# Design review: an antibody Fv against a Chromadorea EF-hand domain-containing protein

Target, an EF-hand domain-containing protein from Chromadorea: MSHFTEADLKKIYDANDVDGNGLFDLAETKKAYAQLGAHAKHIDNFEAEFNKRAKDGHISFDDFKHFAVLQ

Starting Fv, numbered sequentially along each chain: VH: QVQLQQSGAELAKPGASVNLSCKASGYTFTTYAMHWVKQRPGQGLEWIGYIIPKSGKASYNQQFKDKATLTADKSSSTAYMQLSRLTYEDSSVYYCARRQYDEAVYTFLFDVWGTGTTVTVSS VL: DVLMTQIPLSLPVSLGDQASISCRSSQNLLDLDGNTALEWYLQKPGQSPKLLIYKASNRASGVPDRFSGSGSGTDFTLKISRVEAEDLGVYYCFQDLTDPRTFGSGTKLEIK

All structures and binding outcomes here were computed, and none was measured.

## Step 1: Heavy-chain F108K and light-chain D33W

The modeled complex suggested that heavy-chain F108K with light-chain D33W loosened binding relative to the starting design. In CDR-H3, F108 had packed against target L23 and K55. In CDR-L1, D33 had formed a salt bridge with target R53 and a hydrogen bond to H66, while lying close to the like-charged D63. The variant could not be placed reliably, though lysine beside target K55 may have been repelled.

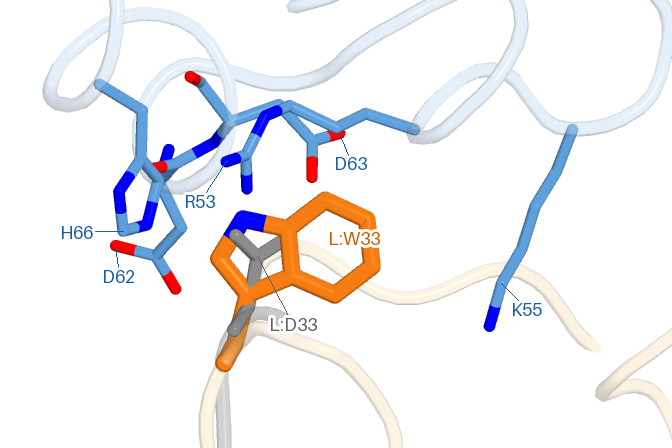
Light-chain D33W overlaid on the earlier pose near target R53, D63 and H66, with the old side chain gray, the new one orange and target residues blue. Here and below, any dashes link polar atoms that lie close in one sampled model; the description keeps to bonds found in a majority of the models.

## Step 2: Heavy-chain T31E

When introduced alone, heavy-chain T31E impaired predicted binding. In CDR-H1, T31 had rested against target N21 and made a backbone hydrogen bond to it. No dependable pose emerged, but a longer, acidic side chain plausibly suited a loop carrying target D19 poorly.

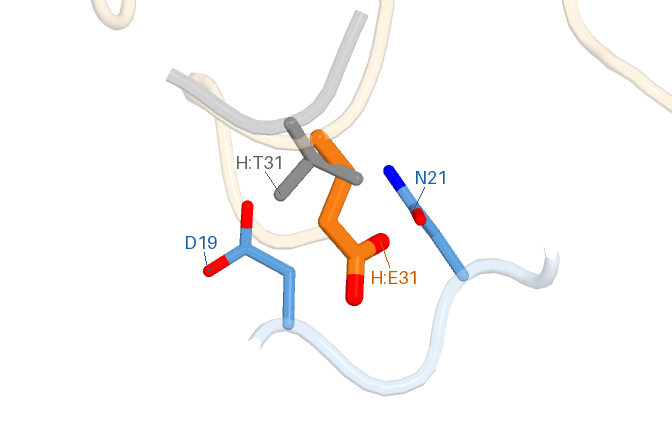
Heavy-chain T31E near target D19 and N21.

## Step 3: Heavy-chain Y50I and I52V

In the heavy-chain Y50I and I52V variant, predicted recognition was poorer than in the incumbent, still the starting design. Within CDR-H2, Y50 had packed against target D56, while I52 only grazed D56, G57 and H58. Smaller side chains may have left this loop less supported, although the new pose was uncertain.

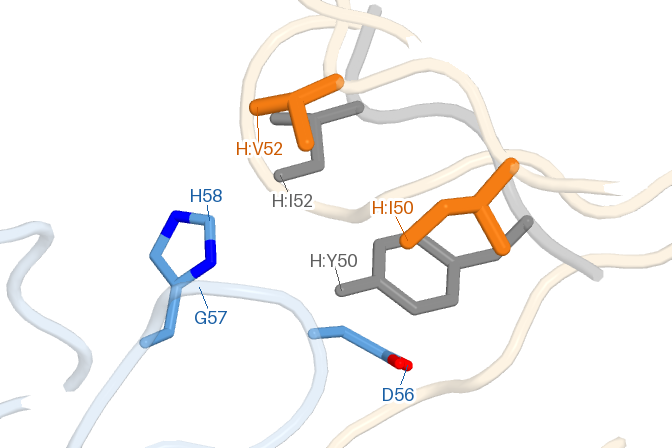
Heavy-chain Y50I and I52V beside target D56, G57 and H58.

## Step 4: Heavy-chain Y101N and E103F

For heavy-chain Y101N with E103F, the computed result was weaker binding. In CDR-H3, Y101 had covered target L23 and S60. E103 had lain against target N21 and G22, hydrogen-bonding to the G22 backbone, but close to acidic D17. Losing the tyrosine ring may have been costly, but no trustworthy pose was available to separate the effects.

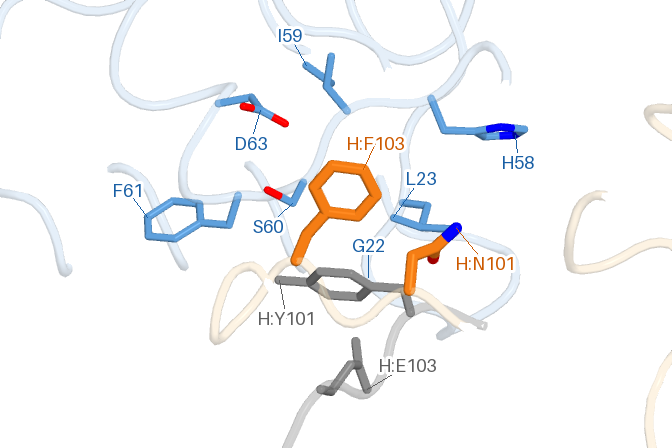
Heavy-chain Y101N and E103F overlaid on the earlier pose near target G22, L23 and S60.

## Step 5: Heavy-chain I52N and light-chain L32S

Modeling suggested that heavy-chain I52N with light-chain L32S loosened binding. I52 had made only marginal contact, whereas L32 in CDR-L1 had leaned on target K52 and R53 in a helix. Serine offers little surface to the hydrocarbon stems of such residues, a possible explanation that the unsettled pose could not confirm.

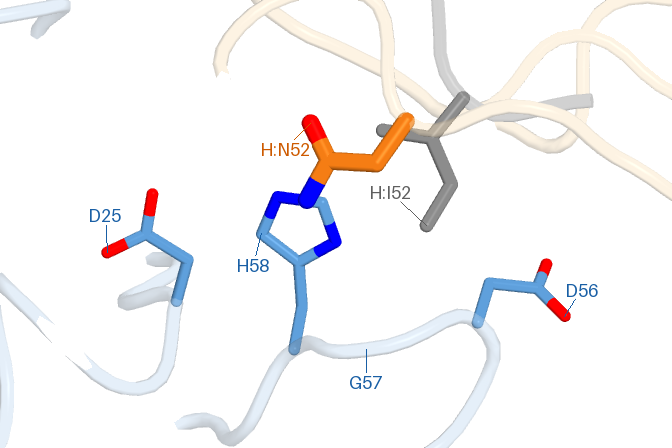
Heavy-chain I52N near target D56, G57 and H58.

## Step 6: Heavy-chain T31S and light-chain D33Y

Introduced together, heavy-chain T31S and light-chain D33Y improved predicted binding, and this variant became the incumbent. S31 preserved threonine's contacts with target N21. Y33 exchanged the salt bridge to target R53 for hydrogen bonds to R53 and D63, and packed against D63 and H66. Elsewhere, light-chain D31 lost its salt bridge to target K55.

Tyrosine probably helped by removing a negative charge beside target D63 while retaining a hydrogen-bonding group, though neither substitution was tested alone.

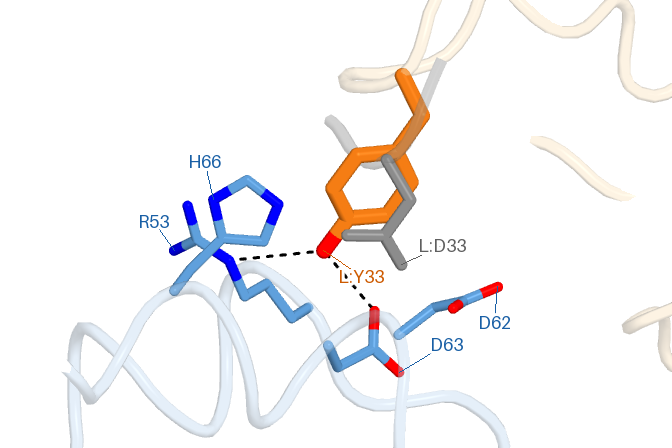
Light-chain D33Y among target R53, D63 and H66.

## Step 7: Heavy-chain Y50V and Y101H

With heavy-chain Y50V and Y101H, predicted recognition fell below the incumbent's. V50 still met target D56 and H101 still met L23 and S60, but heavy-chain Y32 lost its packing against target L23. The smaller side chains may have fitted less snugly, although their contact partners did not explain the decline.

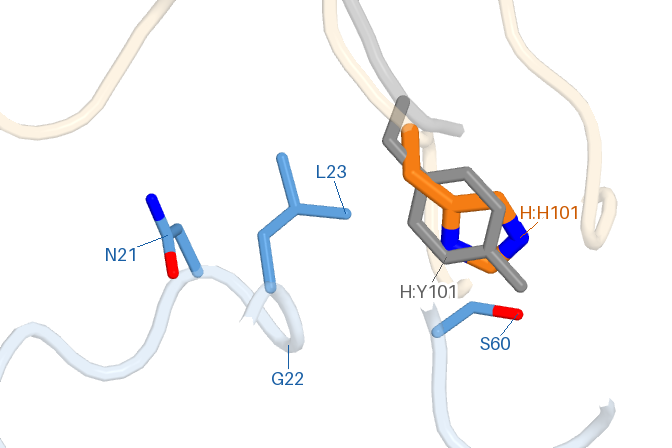
Heavy-chain Y101H near target L23 and S60.

## Step 8: Heavy-chain S31G and Y101N

The calculation for heavy-chain S31G with Y101N gave far weaker binding, and no credible pose. Glycine removed the side chain beside target N21 and may have made CDR-H1 more flexible. Asparagine again took away the ring covering target L23 and S60. Both Y101N variants had now lost ground, implicating that substitution without isolating it.

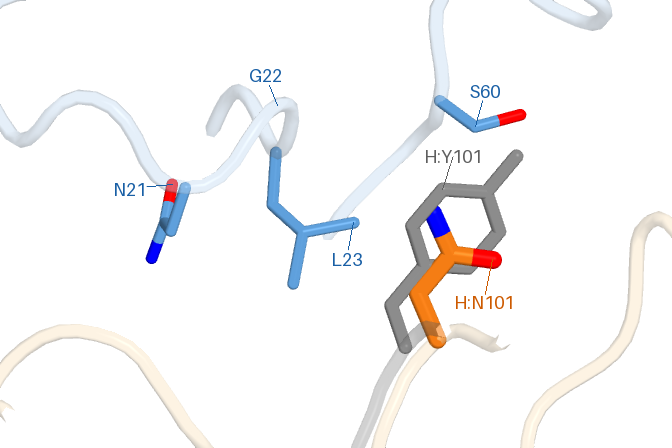
Heavy-chain Y101N near target G22, L23 and S60.

## Step 9: Heavy-chain Y106K

The model indicated that heavy-chain Y106K tightened binding, making this the new incumbent. In CDR-H3, Y106 had only brushed target D62, whereas lysine formed a salt bridge with that helical residue. Heavy-chain E103 also lost both its unfavorable proximity to target D17 and its hydrogen bond to G22. The gain belonged to this one substitution, most likely through the new charge pair.

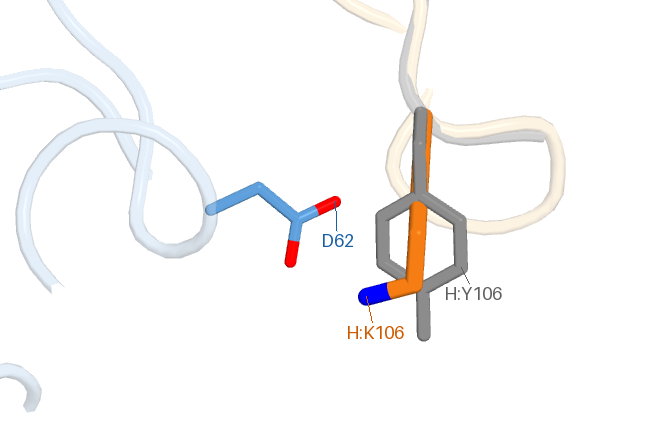
Heavy-chain Y106K beside target D62.

## Step 10: Heavy-chain Y101M and K106R

Placed into the incumbent, heavy-chain Y101M and K106R impaired predicted binding. Arginine maintained the salt bridge to target D62. Methionine kept contact with target L23 but no longer reached S60. This suggested that a flexible chain covered the patch less well than tyrosine's flat ring, although arginine may have contributed to the loss.

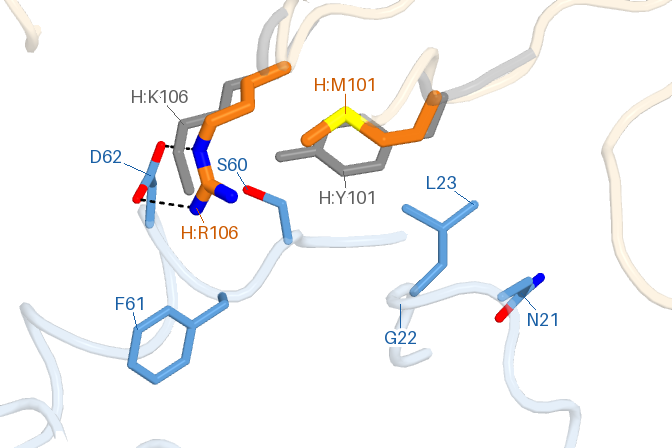
Heavy-chain Y101M and K106R near target L23, S60 and D62.

## Step 11: Heavy-chain Y50G and Y101R

In the variant with heavy-chain Y50G and Y101R, predicted recognition was far poorer than in the incumbent. Glycine removed the ring that had supported target D56, and arginine put a charge where tyrosine had covered hydrophobic L23. Either could have disrupted the fit, and the model settled on no reliable arrangement.

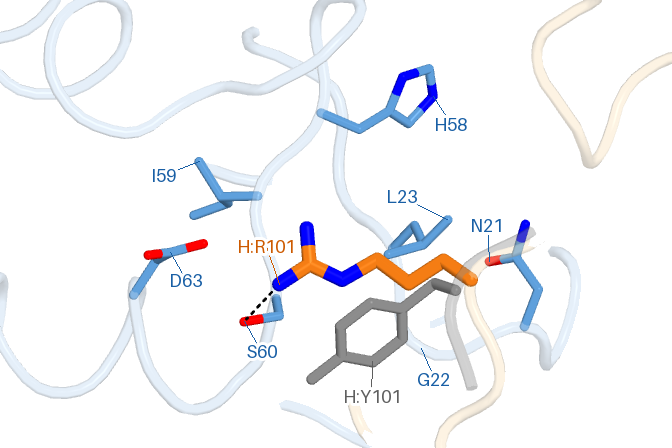
Heavy-chain Y101R near target L23, H58 and S60.

## Step 12: Light-chain L32Y and D96I

Computed binding for light-chain L32Y with D96I was far weaker. L32 had packed against target K52. D96, in CDR-L3, had held target K55 through packing, a backbone hydrogen bond and a salt bridge. Isoleucine cannot pair with that charge, and tyrosine may have been too bulky, but the pose was too doubtful to assign a cause.

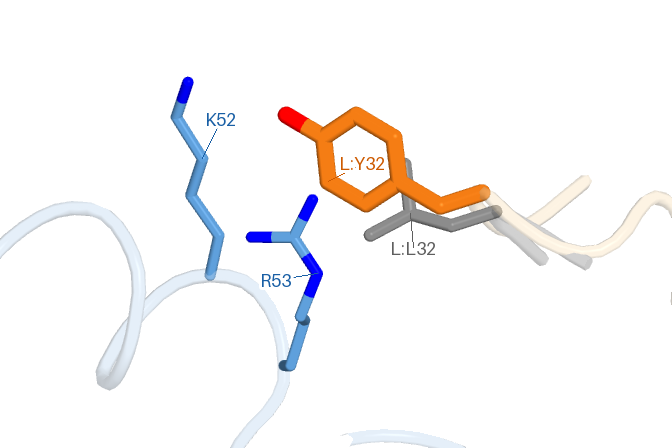
Light-chain L32Y beside target K52 and R53.

## Step 13: Heavy-chain E103M and light-chain N35K

The modeled complex suggested that heavy-chain E103M with light-chain N35K tightened binding, and both were carried forward. E103 had by now retained only a glancing contact with target G22, whereas methionine packed against N21 and G22. Heavy-chain I52 also gained contact with target D56. Light-chain position 35, in CDR-L1, made no persistent contact before or after.

An uncharged, flexible side chain plausibly suited this acidic target loop, though an indirect benefit from N35K remained possible.

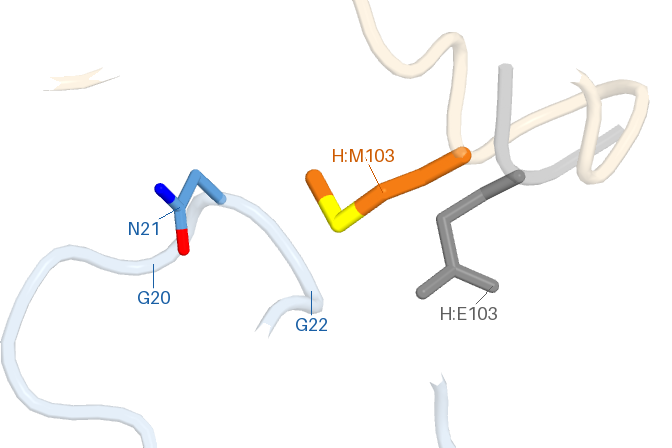
Heavy-chain E103M beside target G20, N21 and G22.

## Step 14: Light-chain L32P and Y33P

When introduced into the incumbent, light-chain L32P and Y33P impaired predicted binding. Position 32 lost its already faint contact with target K52 and R53. Y33 had hydrogen-bonded to target D63 and packed against H66, while proline merely skimmed D63. Light-chain D31 regained its salt bridge to target K55, evidently without compensating. Adjacent prolines may also have constrained CDR-L1.

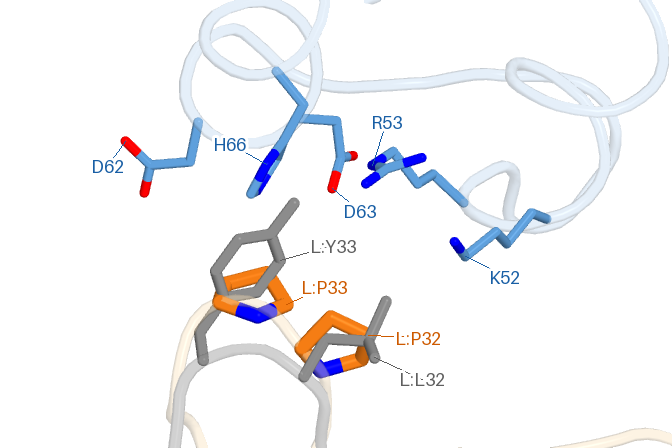
Light-chain L32P and Y33P near target K52, R53, D63 and H66.

## Step 15: Heavy-chain Y32F and F108L

With heavy-chain Y32F and F108L, predicted recognition improved over the incumbent, and both were kept. In CDR-H1, F32 preserved the packing against target N21 and L23, so the hydroxyl appeared dispensable. L108 stayed against target K55 but gave up L23. Heavy-chain Y101 gained contact with target G22, while heavy-chain I52 lost D56. The neighboring side chains may have settled more comfortably, but the contacts did not clearly explain the gain.

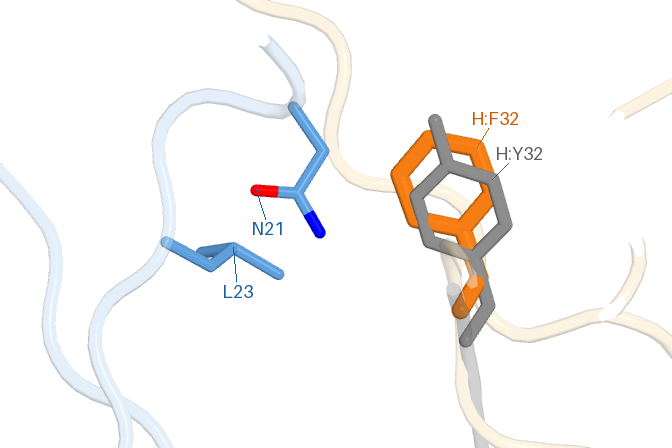
Heavy-chain Y32F beside target N21 and L23.

## The resulting design

The best design overall came from step 15, with a confidently modeled interface and far better predicted binding than the start. It carried heavy-chain T31S, Y32F, E103M, Y106K and F108L, together with light-chain D33Y and N35K.

Its sequence: VH: QVQLQQSGAELAKPGASVNLSCKASGYTFTSFAMHWVKQRPGQGLEWIGYIIPKSGKASYNQQFKDKATLTADKSSSTAYMQLSRLTYEDSSVYYCARRQYDMAVKTLLFDVWGTGTTVTVSS VL: DVLMTQIPLSLPVSLGDQASISCRSSQNLLDLYGKTALEWYLQKPGQSPKLLIYKASNRASGVPDRFSGSGSGTDFTLKISRVEAEDLGVYYCFQDLTDPRTFGSGTKLEIK

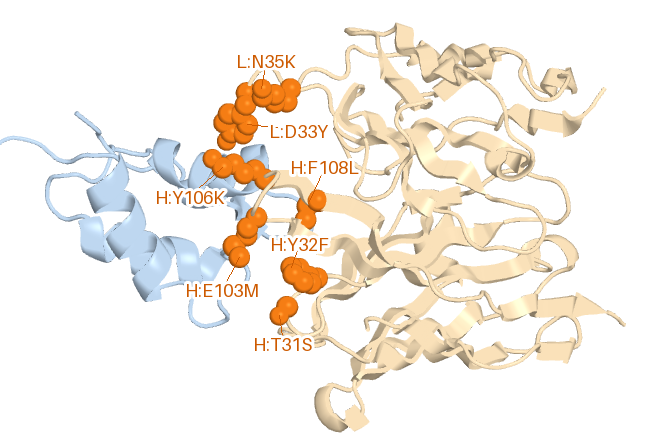
The whole final complex, with the target pale blue, the binder pale orange and side chains that differ from the start as orange spheres.

## What this target wants from a binder

Around target N21, G22 and L23, the predictions favored uncharged packing: a small residue at heavy-chain 31, aromatic rings at 32 and 101, and methionine at 103. Tyrosine at 101 also reached target S60.

Around target K55 and D56, they favored complementary charges with packing alongside. Light-chain D96 and heavy-chain L108 met K55, while light-chain R101 and heavy-chain A33, H35 and Y50 surrounded D56. Heavy-chain K54 paired with target D19 and E28. Of these, A33, H35, K54 and R101 were never varied.

Along the target helices, they favored lysine at heavy-chain 106 for D62, tyrosine at light-chain 33 for D63 and H66, and leucine at light-chain 32 for K52.

The predictions disfavored glutamate at heavy-chain 31, as well as every variant that replaced heavy-chain Y50 or Y101, or light-chain L32 or D96. Those latter changes always came in pairs, so they argue for keeping these residues without showing that each is essential.